User: How does this starting nanobody sit on its target, a dinitrogenase iron-molybdenum cofactor biosynthesis domain-containing protein from Methanobacteriales?

Target: MKIAVATSDQVNTDHFGRAKGFAIYQWDGDELEFVEYLPTNINPEEKHQWQKGLSILGDCEVIIAAQVGMKAKYGIKKANLKLVEEEGTVEEVLERFIKHEKFMSNL

Starting nanobody: QVQLVESGGGLVQAGGSLRLSCAASGRTSSLKAMGWFRQAQGKEREFVATISLRVGIRYYTNSVKGRFTISRDDATNTVYLQMNSLKPEDTAIYYCAAALQEIGPWSLQEPNFDYWGQGTQVTVSS

The predicted pose of the binder on its target:
């Protein structure tokens, strides 16, 4: 499972459409590995930048972002991607996500 | 007030495997990450792998991905580096390092690590 976290400073989650990039993680059900940081090359002064972010997330299954605009939510849903809206540090939001996924997998 | 002791270095033929260990002692409850750096002769010390101690996020330099695996044992405050498919360019002194701050891809440089071991030599013959 690949997880994309919207972040501009690689410390805190950021708004999906305005983040400077995505930190990509691989989750295998037990272990979590950082894969890469993918910059989006967005211009924060332009509208509709969320489409650039979504276009680079190829094989990701989960998107974590601090906030997501309504148009981006529809785009993510149409792409069959799981969206988690959560503020915090990248490590905090990943910790909560992994704990939730482990809990759900024990059913 | 943290001491790091590496072990497991040695001489191995190319394609072989070694497992490095790093035991942490002292005030280890404040540590946020542990990992490995290496220094080849005539080169600067470089990041190899690290693991965050809160979540267990693993970070690797690109040249070791798929060949090296970092792991930890919380009961003994020990991290391991399993090194498979070793190449002559992996020859270096391997240093254990530990950080008091949380690490990520932005913080995999020497100044972000607060404690260092004395190093263990790994030599890979062709």
């Amino acid at each position: 499972m690949k997880i994309a976290v919207a972040t501009s400073d690689q410390v805190n989650t950021d708004h999906f459409g305005r983040a400077k990039g995505f930190a990509i993680y691989q989750w295998d059900g037990d272990e979590l590995e950082f894969v890469e940081y993918l910059p989006t090359n967005i211009n924060p002064e332009e509208k509709h930048q969320w489409q650039k972010g979504l276009s680079i997330l190829g094989d990701c299954e989960v998107i974590i972002a601090a906030q997501v605009g309504m148009k981006a939510k529809y785009g993510i849903k149409k792409a069959n991607l799981k969206l988690v809206e959560e503020e915090g540090t990248v490590e905090e939001v990943l910790e909560r996500f992994i704990k939730h996924e482990k809990f759900m997998s024990n059913l | 007030q943290v001491q790091l002791v590496e072990s497991g270095g040695g001489l191995v033929q190319a394609g072989g495997s070694l497992r490095l260990s790093c035991a942490a002692s002292g005030r280890t409850s404040s540590l946020k990450a542990m990992g490995w750096f290496r220094q080849a002769q005539g080169k600067e010390r470089e990041f190899v792998a690290t693991i965050s101690l809160r979540v267990g996020i693993r970070y690797y330099t690109n040249s070791v991905k798929g060949r090296f695996t970092i792991s930890r044992d919380d009961a003994t405050n020990t991290v391991y580096l399993q090194m498979n498919s070793l190449k002559p360019e992996d020859t270096a002194i391997y240093y254990c390092a530990a950080a008091l701050q949380e690490i990520g891809p932005w913080s995999l440089q020497e100044p972000n690590f607060d404690y260092w071991g004395q190093g263990t030599q790994v030599t890979v013959s062709s």

Advisor: All structures and binding outcomes here are computed predictions, not measurements. Numbering is sequential along each chain, with no antibody scheme.

The binder's CDR2 lies between a target strand and helix. Its Arg58 pairs backbones with target Leu32 and Phe34 and forms a salt bridge with target Glu31, while its Arg54 bridges to target Glu95. Binder Val55 and Ile57 rest against target Glu91, and CDR3 reaches target Gln10, Val11 and Phe34.

User: The first trial swaps in Gln101Lys, Ile103Ala and Trp106Asn. What happens?

Advisor: Gln101 has no lasting contact, Ile103 grazes target Glu91, and Trp106 covers target Gln10 and Val11. Predicted binding is improved, and this becomes the reference, the design that further swaps build on. Asn106 keeps only target Gln10, and binder Glu102 now meets target Glu91. No single swap can take the credit.

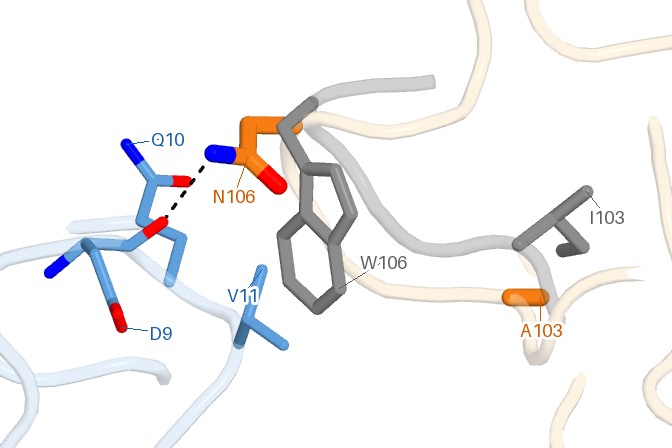
Trp106Asn and Ile103Ala, with old side chains gray, new ones orange, and target Asp9, Gln10 and Val11 blue. Dashes in these pictures mark polar contacts in a single prediction; the text counts only contacts that most of the models share.

User: What about Tyr59Trp?

Advisor: Tyr59 hydrogen-bonds to target Tyr25 and lies against both it and target Phe34. Predicted affinity decreases. Trp59 retains only target Phe34, and binder Asn106 leaves target Gln10. The larger ring, lacking a hydroxyl, probably fits less well.

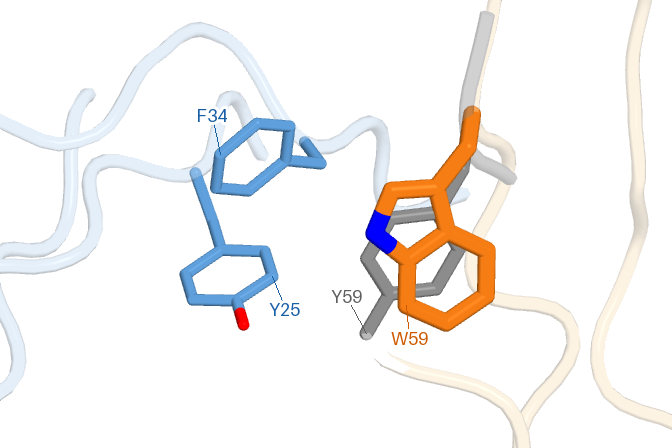
Tyr59Trp beside target Tyr25 and Phe34.

User: And Arg54Tyr, Val55Ala and Gly56Asp together?

Advisor: Arg54 touches target Glu92 and bridges to Glu95, Val55 contacts target Glu91 and Glu95, and Gly56 brushes target Leu32. Predicted binding is greatly reduced. The binder adopts a different pose, with these positions reaching target Lys99 and Lys102. Removing a positive charge and adding a negative one beside an acidic helix may be responsible.

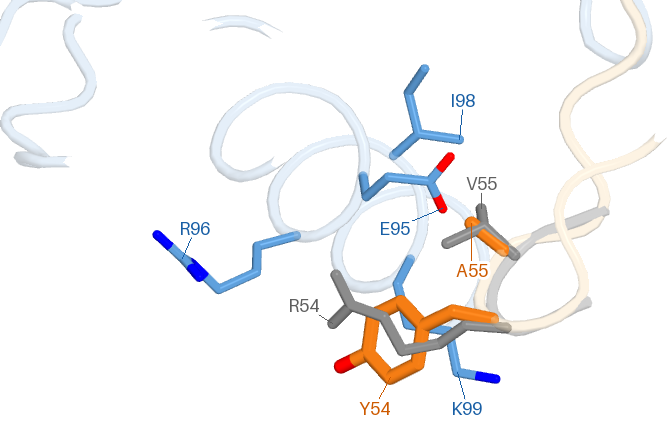
Arg54Tyr and Val55Ala near target Glu95 and Lys99, with the old binder laid onto the variant's pose.

User: What does Arg54Tyr do alone?

Advisor: It replaces that same partner of target Glu95, and predicted affinity decreases. Tyr54 hardly reaches the glutamate. Binder Ser52 and Val55 lose their contacts with target Glu91, although binder Tyr59 gains a hydrogen bond to it. The salt bridge likely helps seat the loop.

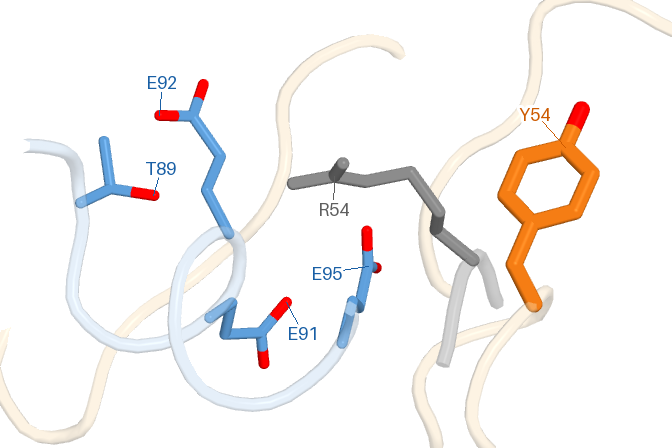
Arg54Tyr with target Glu91, Glu92 and Glu95.

User: How does Asn106Ser fare?

Advisor: Asn106 rests on target Gln10. Predicted binding is essentially unchanged, so the reference stays. Serine makes the same contact, suggesting that the amide is dispensable here.

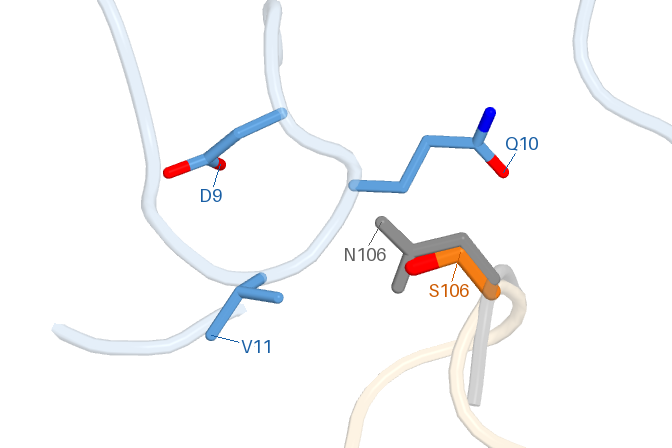
Asn106Ser with target Asp9, Gln10 and Val11.

User: And Gly104Glu?

Advisor: Gly104 only skims target Gln10. The swap leaves predicted affinity about level and is not kept. Glu104 reaches target Val11 while binder Glu102 stops pressing on target Glu91, so gain and loss may cancel.

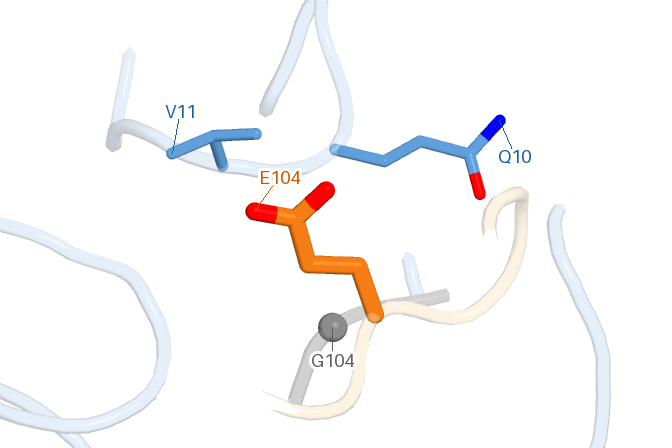
Gly104Glu with target Gln10 and Val11.

User: What comes of Val55Arg, Glu102Lys and Asn106Gln?

Advisor: Val55 sits against target Glu91 and Glu95, and Asn106 against target Gln10. Glu102 hydrogen-bonds to target Thr89, near the like charges of target Glu91 and Glu92. Predicted affinity decreases sharply. Arg55 bridges to target Glu91 and Glu95, and Gln106 adds target Val11, but Lys102 finds no stable partner and binder Arg54 loses its packing against target Glu95. The neighboring arginines may compete, though this trial cannot isolate a cause.

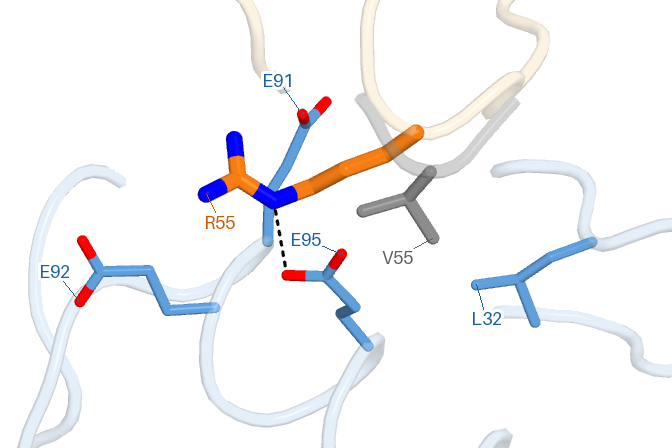
Val55Arg among target Leu32, Glu91, Glu92 and Glu95.

User: How about Val55Ala, Gly56Thr and Gly104Val?

Advisor: Val55 contacts the target helix, while the glycines graze target Leu32 and Gln10, respectively. Predicted binding is about the same, and the reference stands. Ala55 keeps both glutamate contacts and adds a backbone hydrogen bond to target Glu91, Thr56 makes only glancing contact, and Val104 meets target Val11. These positions seem to tolerate modest, uncharged replacements.

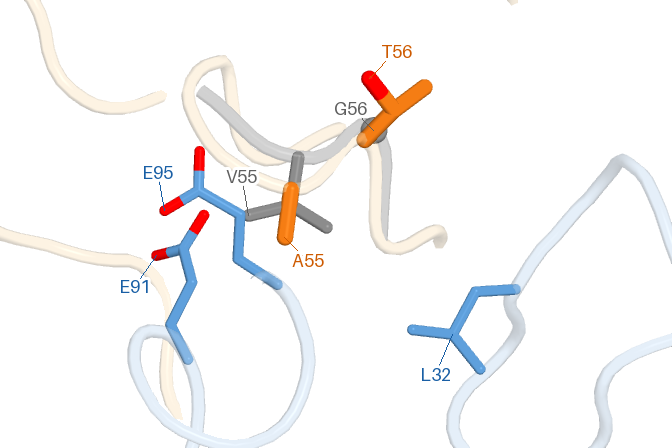
Val55Ala and Gly56Thr with target Leu32, Glu91 and Glu95.

User: What happens with Ser52Trp, Arg58Tyr and Gly104Phe?

Advisor: Ser52 hydrogen-bonds to target Glu91, Arg58 holds target Glu31 and the adjoining strand, and Gly104 lies near target Gln10. Predicted binding is much reduced. The binder cannot be placed reliably, so its new contacts are unknown. Crowding at position 52 and loss of the charge at 58 are plausible causes.

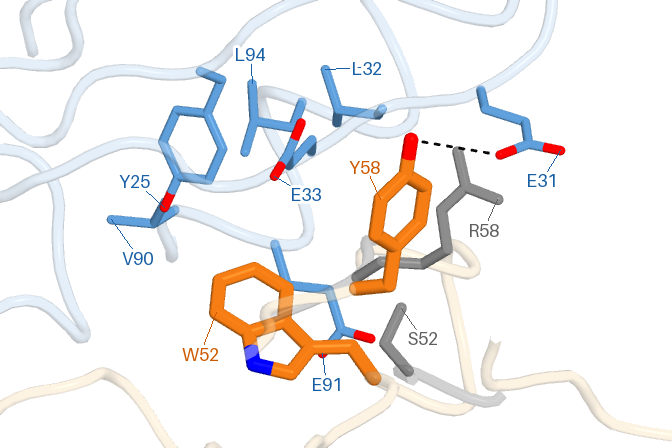
Arg58Tyr and Ser52Trp with target Tyr25, Glu31, Leu32 and Glu91.

User: And with Arg54Glu, Ile57Phe and Pro105Leu?

Advisor: Arg54 pairs with target Glu95, Ile57 nestles among target Tyr25, Leu32, Glu91 and Leu94, and Pro105 touches target Gln10 and Phe34. There is a large decrease in predicted affinity, and no dependable pose emerges. Glu54 could be repelled by the acidic helix, and Phe57 could overfill its site.

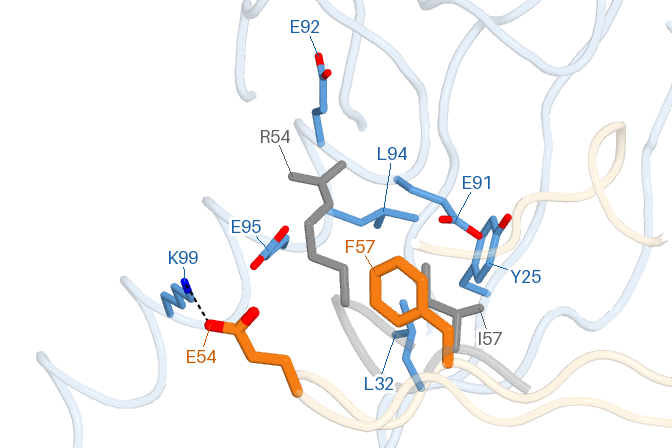
Ile57Phe and Arg54Glu with target Tyr25, Leu32, Leu94 and Glu95.

User: What does Arg58Lys do?

Advisor: Arg58 lies against target Glu31, forms a salt bridge with it, and pairs backbones with target Leu32 and Phe34. Predicted affinity increases, making this the new reference. Lysine preserves the bridge and backbone bonds while giving up the packing. Its smaller charged group may suit this strand edge, but the contacts do not explain the gain.

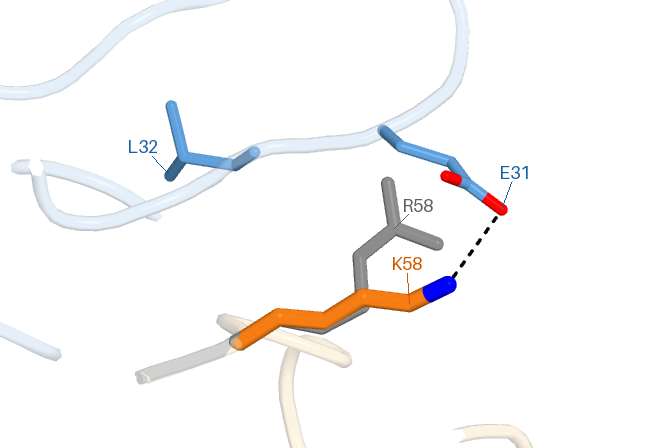
Arg58Lys beside target Glu31 and Leu32.

User: What about Pro105Asp?

Advisor: Pro105 sits against target Gln10 and Phe34. Predicted binding is reduced. Asp105 keeps both contacts, but binder Ile57 loses target Leu94 and binder Tyr59 loses target Tyr25. With these neighbors in the loop, proline's rigidity may help keep the nearby CDR2 packing in place.

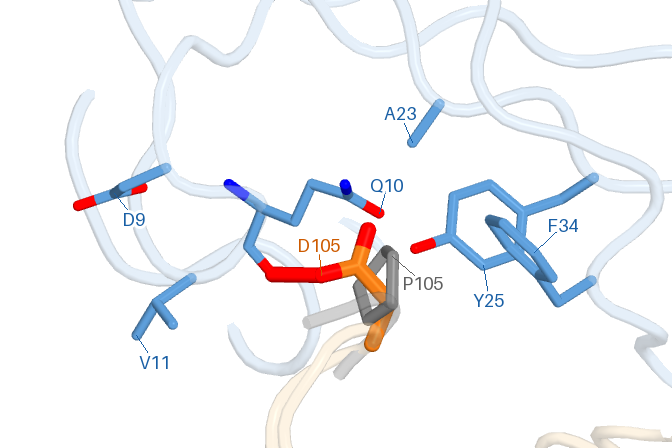
Pro105Asp with target Gln10, Tyr25 and Phe34.

User: How do Val55Ile, Pro105Phe and Gln109Glu fare?

Advisor: Val55 touches target Glu91 and Glu95, Pro105 touches target Gln10 and Phe34, and Gln109 has no consistent partner. Together the swaps decrease predicted affinity. Ile55 adds target Leu94, Phe105 adds target Ala23 and Tyr37, and Glu109 stays unengaged. Binder Ile57 and Tyr59 again lose target Leu94 and Tyr25, so the added bulk may displace existing contacts.

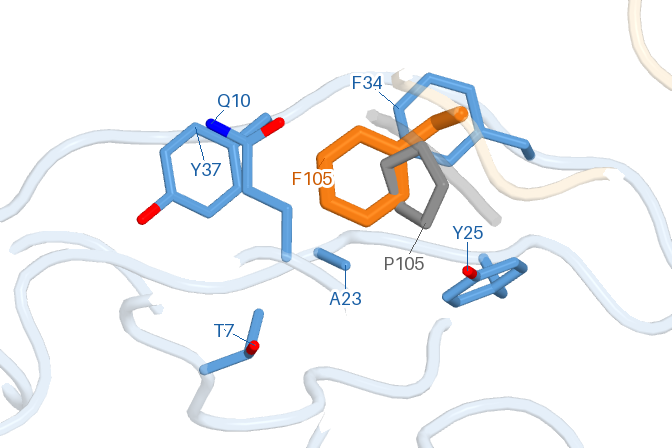
Pro105Phe with target Gln10, Ala23, Phe34 and Tyr37.

User: And Ser52Asp?

Advisor: Ser52 makes a hydrogen bond to target Glu91. Predicted binding is severely reduced. Asp52 puts a negative charge against that glutamate, and binder Val55 loses contact with it. Repulsion probably outweighs the new hydrogen bonds that binder Tyr59 and Gly104 make to it.

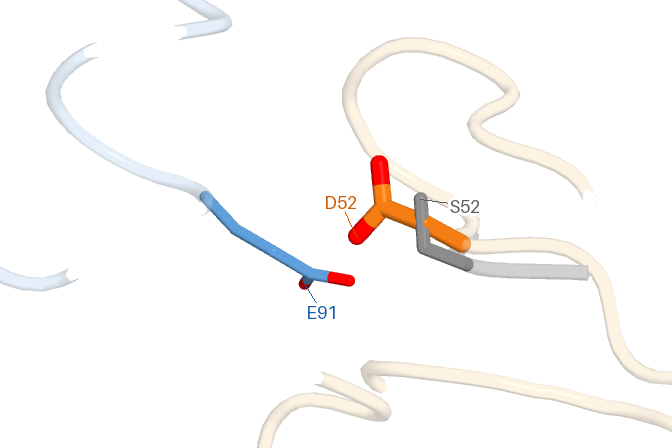
Ser52Asp beside target Glu91.

User: What comes of Met34Val, Ala103Val and Pro105Asp?

Advisor: Binder Met34, in CDR1, has no stable target contact, Ala103 grazes target Glu91, and Pro105 meets target Gln10 and Phe34. Predicted binding is improved, and all three swaps enter the reference. Asp105 makes a backbone hydrogen bond to target Gln10 and keeps target Phe34, Val103 brushes target Gln10, and Val34 stays out of contact.

Binder Val55 gains target Leu32 and a backbone bond to target Glu91, and binder Asn106 bonds to the backbone of target Asp9. Binder Tyr59 and Lys65 lose target Tyr25 and Val35, but binder Ile57 keeps target Leu94. Since Pro105Asp alone is unfavorable, one or both valines probably change how the loop settles.

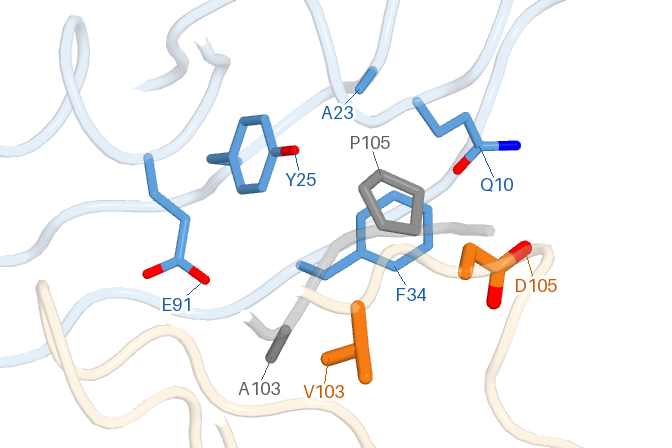
Pro105Asp and Ala103Val with target Gln10, Phe34 and Glu91.

User: What about Ser52Tyr, Lys58His and Val103Glu?

Advisor: Ser52 bonds to target Glu91, Lys58 holds target Glu31 and the adjoining strand, and Val103 skims target Gln10. Predicted affinity decreases steeply, leaving no trustworthy pose. Tyrosine may be too large at 52, and the mostly neutral histidine is likely a poor salt-bridge partner.

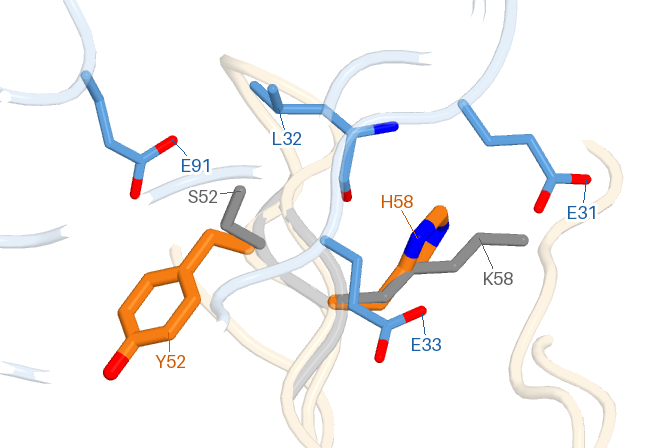
Lys58His and Ser52Tyr near target Glu31 and Glu91, with the variant laid onto the reference's pose.

User: And Val55Ile, Gly104Tyr and Asp105Phe?

Advisor: Val55 contacts target Leu32, Glu91 and Glu95, Gly104 grazes target Gln10, and Asp105 engages target Gln10 and Phe34. This trial reduces predicted binding. Ile55 trades target Leu32 for Leu94, Tyr104 meets target Val11, and Phe105 extends to target Ala23 and Tyr37. The backbone hydrogen bonds at 55 and 105 disappear and binder Ile57 loses target Leu94, which may outweigh the added packing.

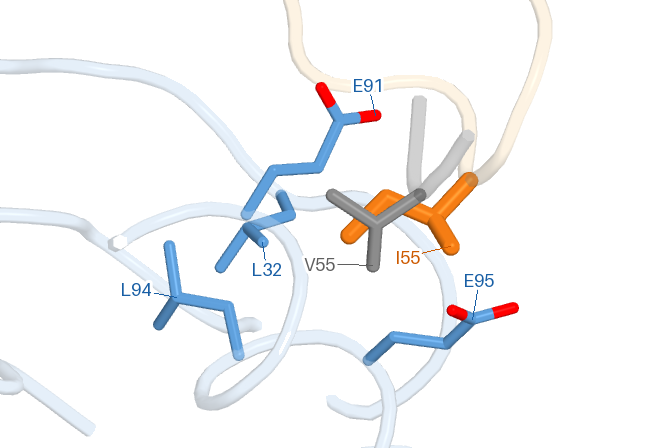
Val55Ile with target Leu32, Glu91, Leu94 and Glu95.

User: Which design is best overall, and what does this target want?

Advisor: The best carries Met34Val, Arg58Lys, Gln101Lys, Ile103Val, Pro105Asp and Trp106Asn. Its predicted binding is greatly improved over the start, and its interface is modelled with confidence.

Final nanobody: QVQLVESGGGLVQAGGSLRLSCAASGRTSSLKAVGWFRQAQGKEREFVATISLRVGIKYYTNSVKGRFTISRDDATNTVYLQMNSLKPEDTAIYYCAAALKEVGDNSLQEPNFDYWGQGTQVTVSS

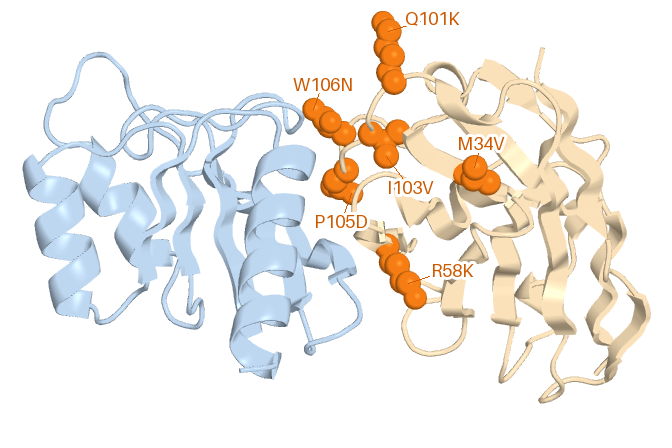
The final complex, with the target pale blue, the binder pale orange, and side chains that differ from the start as orange spheres.

The predictions favor an interface carried by CDR2: a small hydrogen-bond donor at 52 for target Glu91, arginine at 54 for target Glu95, and lysine at 58 for target Glu31, with its backbone paired to the target strand. Between them go a compact nonpolar residue at 55 and isoleucine at 57, reaching target Leu94. Against target Phe34, tyrosine is preferred to tryptophan at 59.

In CDR3, a small polar residue suffices at 106, and aspartate at 105 is favored only in the combination with valines at 34 and 103. The predictions disfavor an acid at 52, losing the positive charge at 54, and combinations that put bulky side chains at 52, 55 or 105, even when those side chains make new contacts.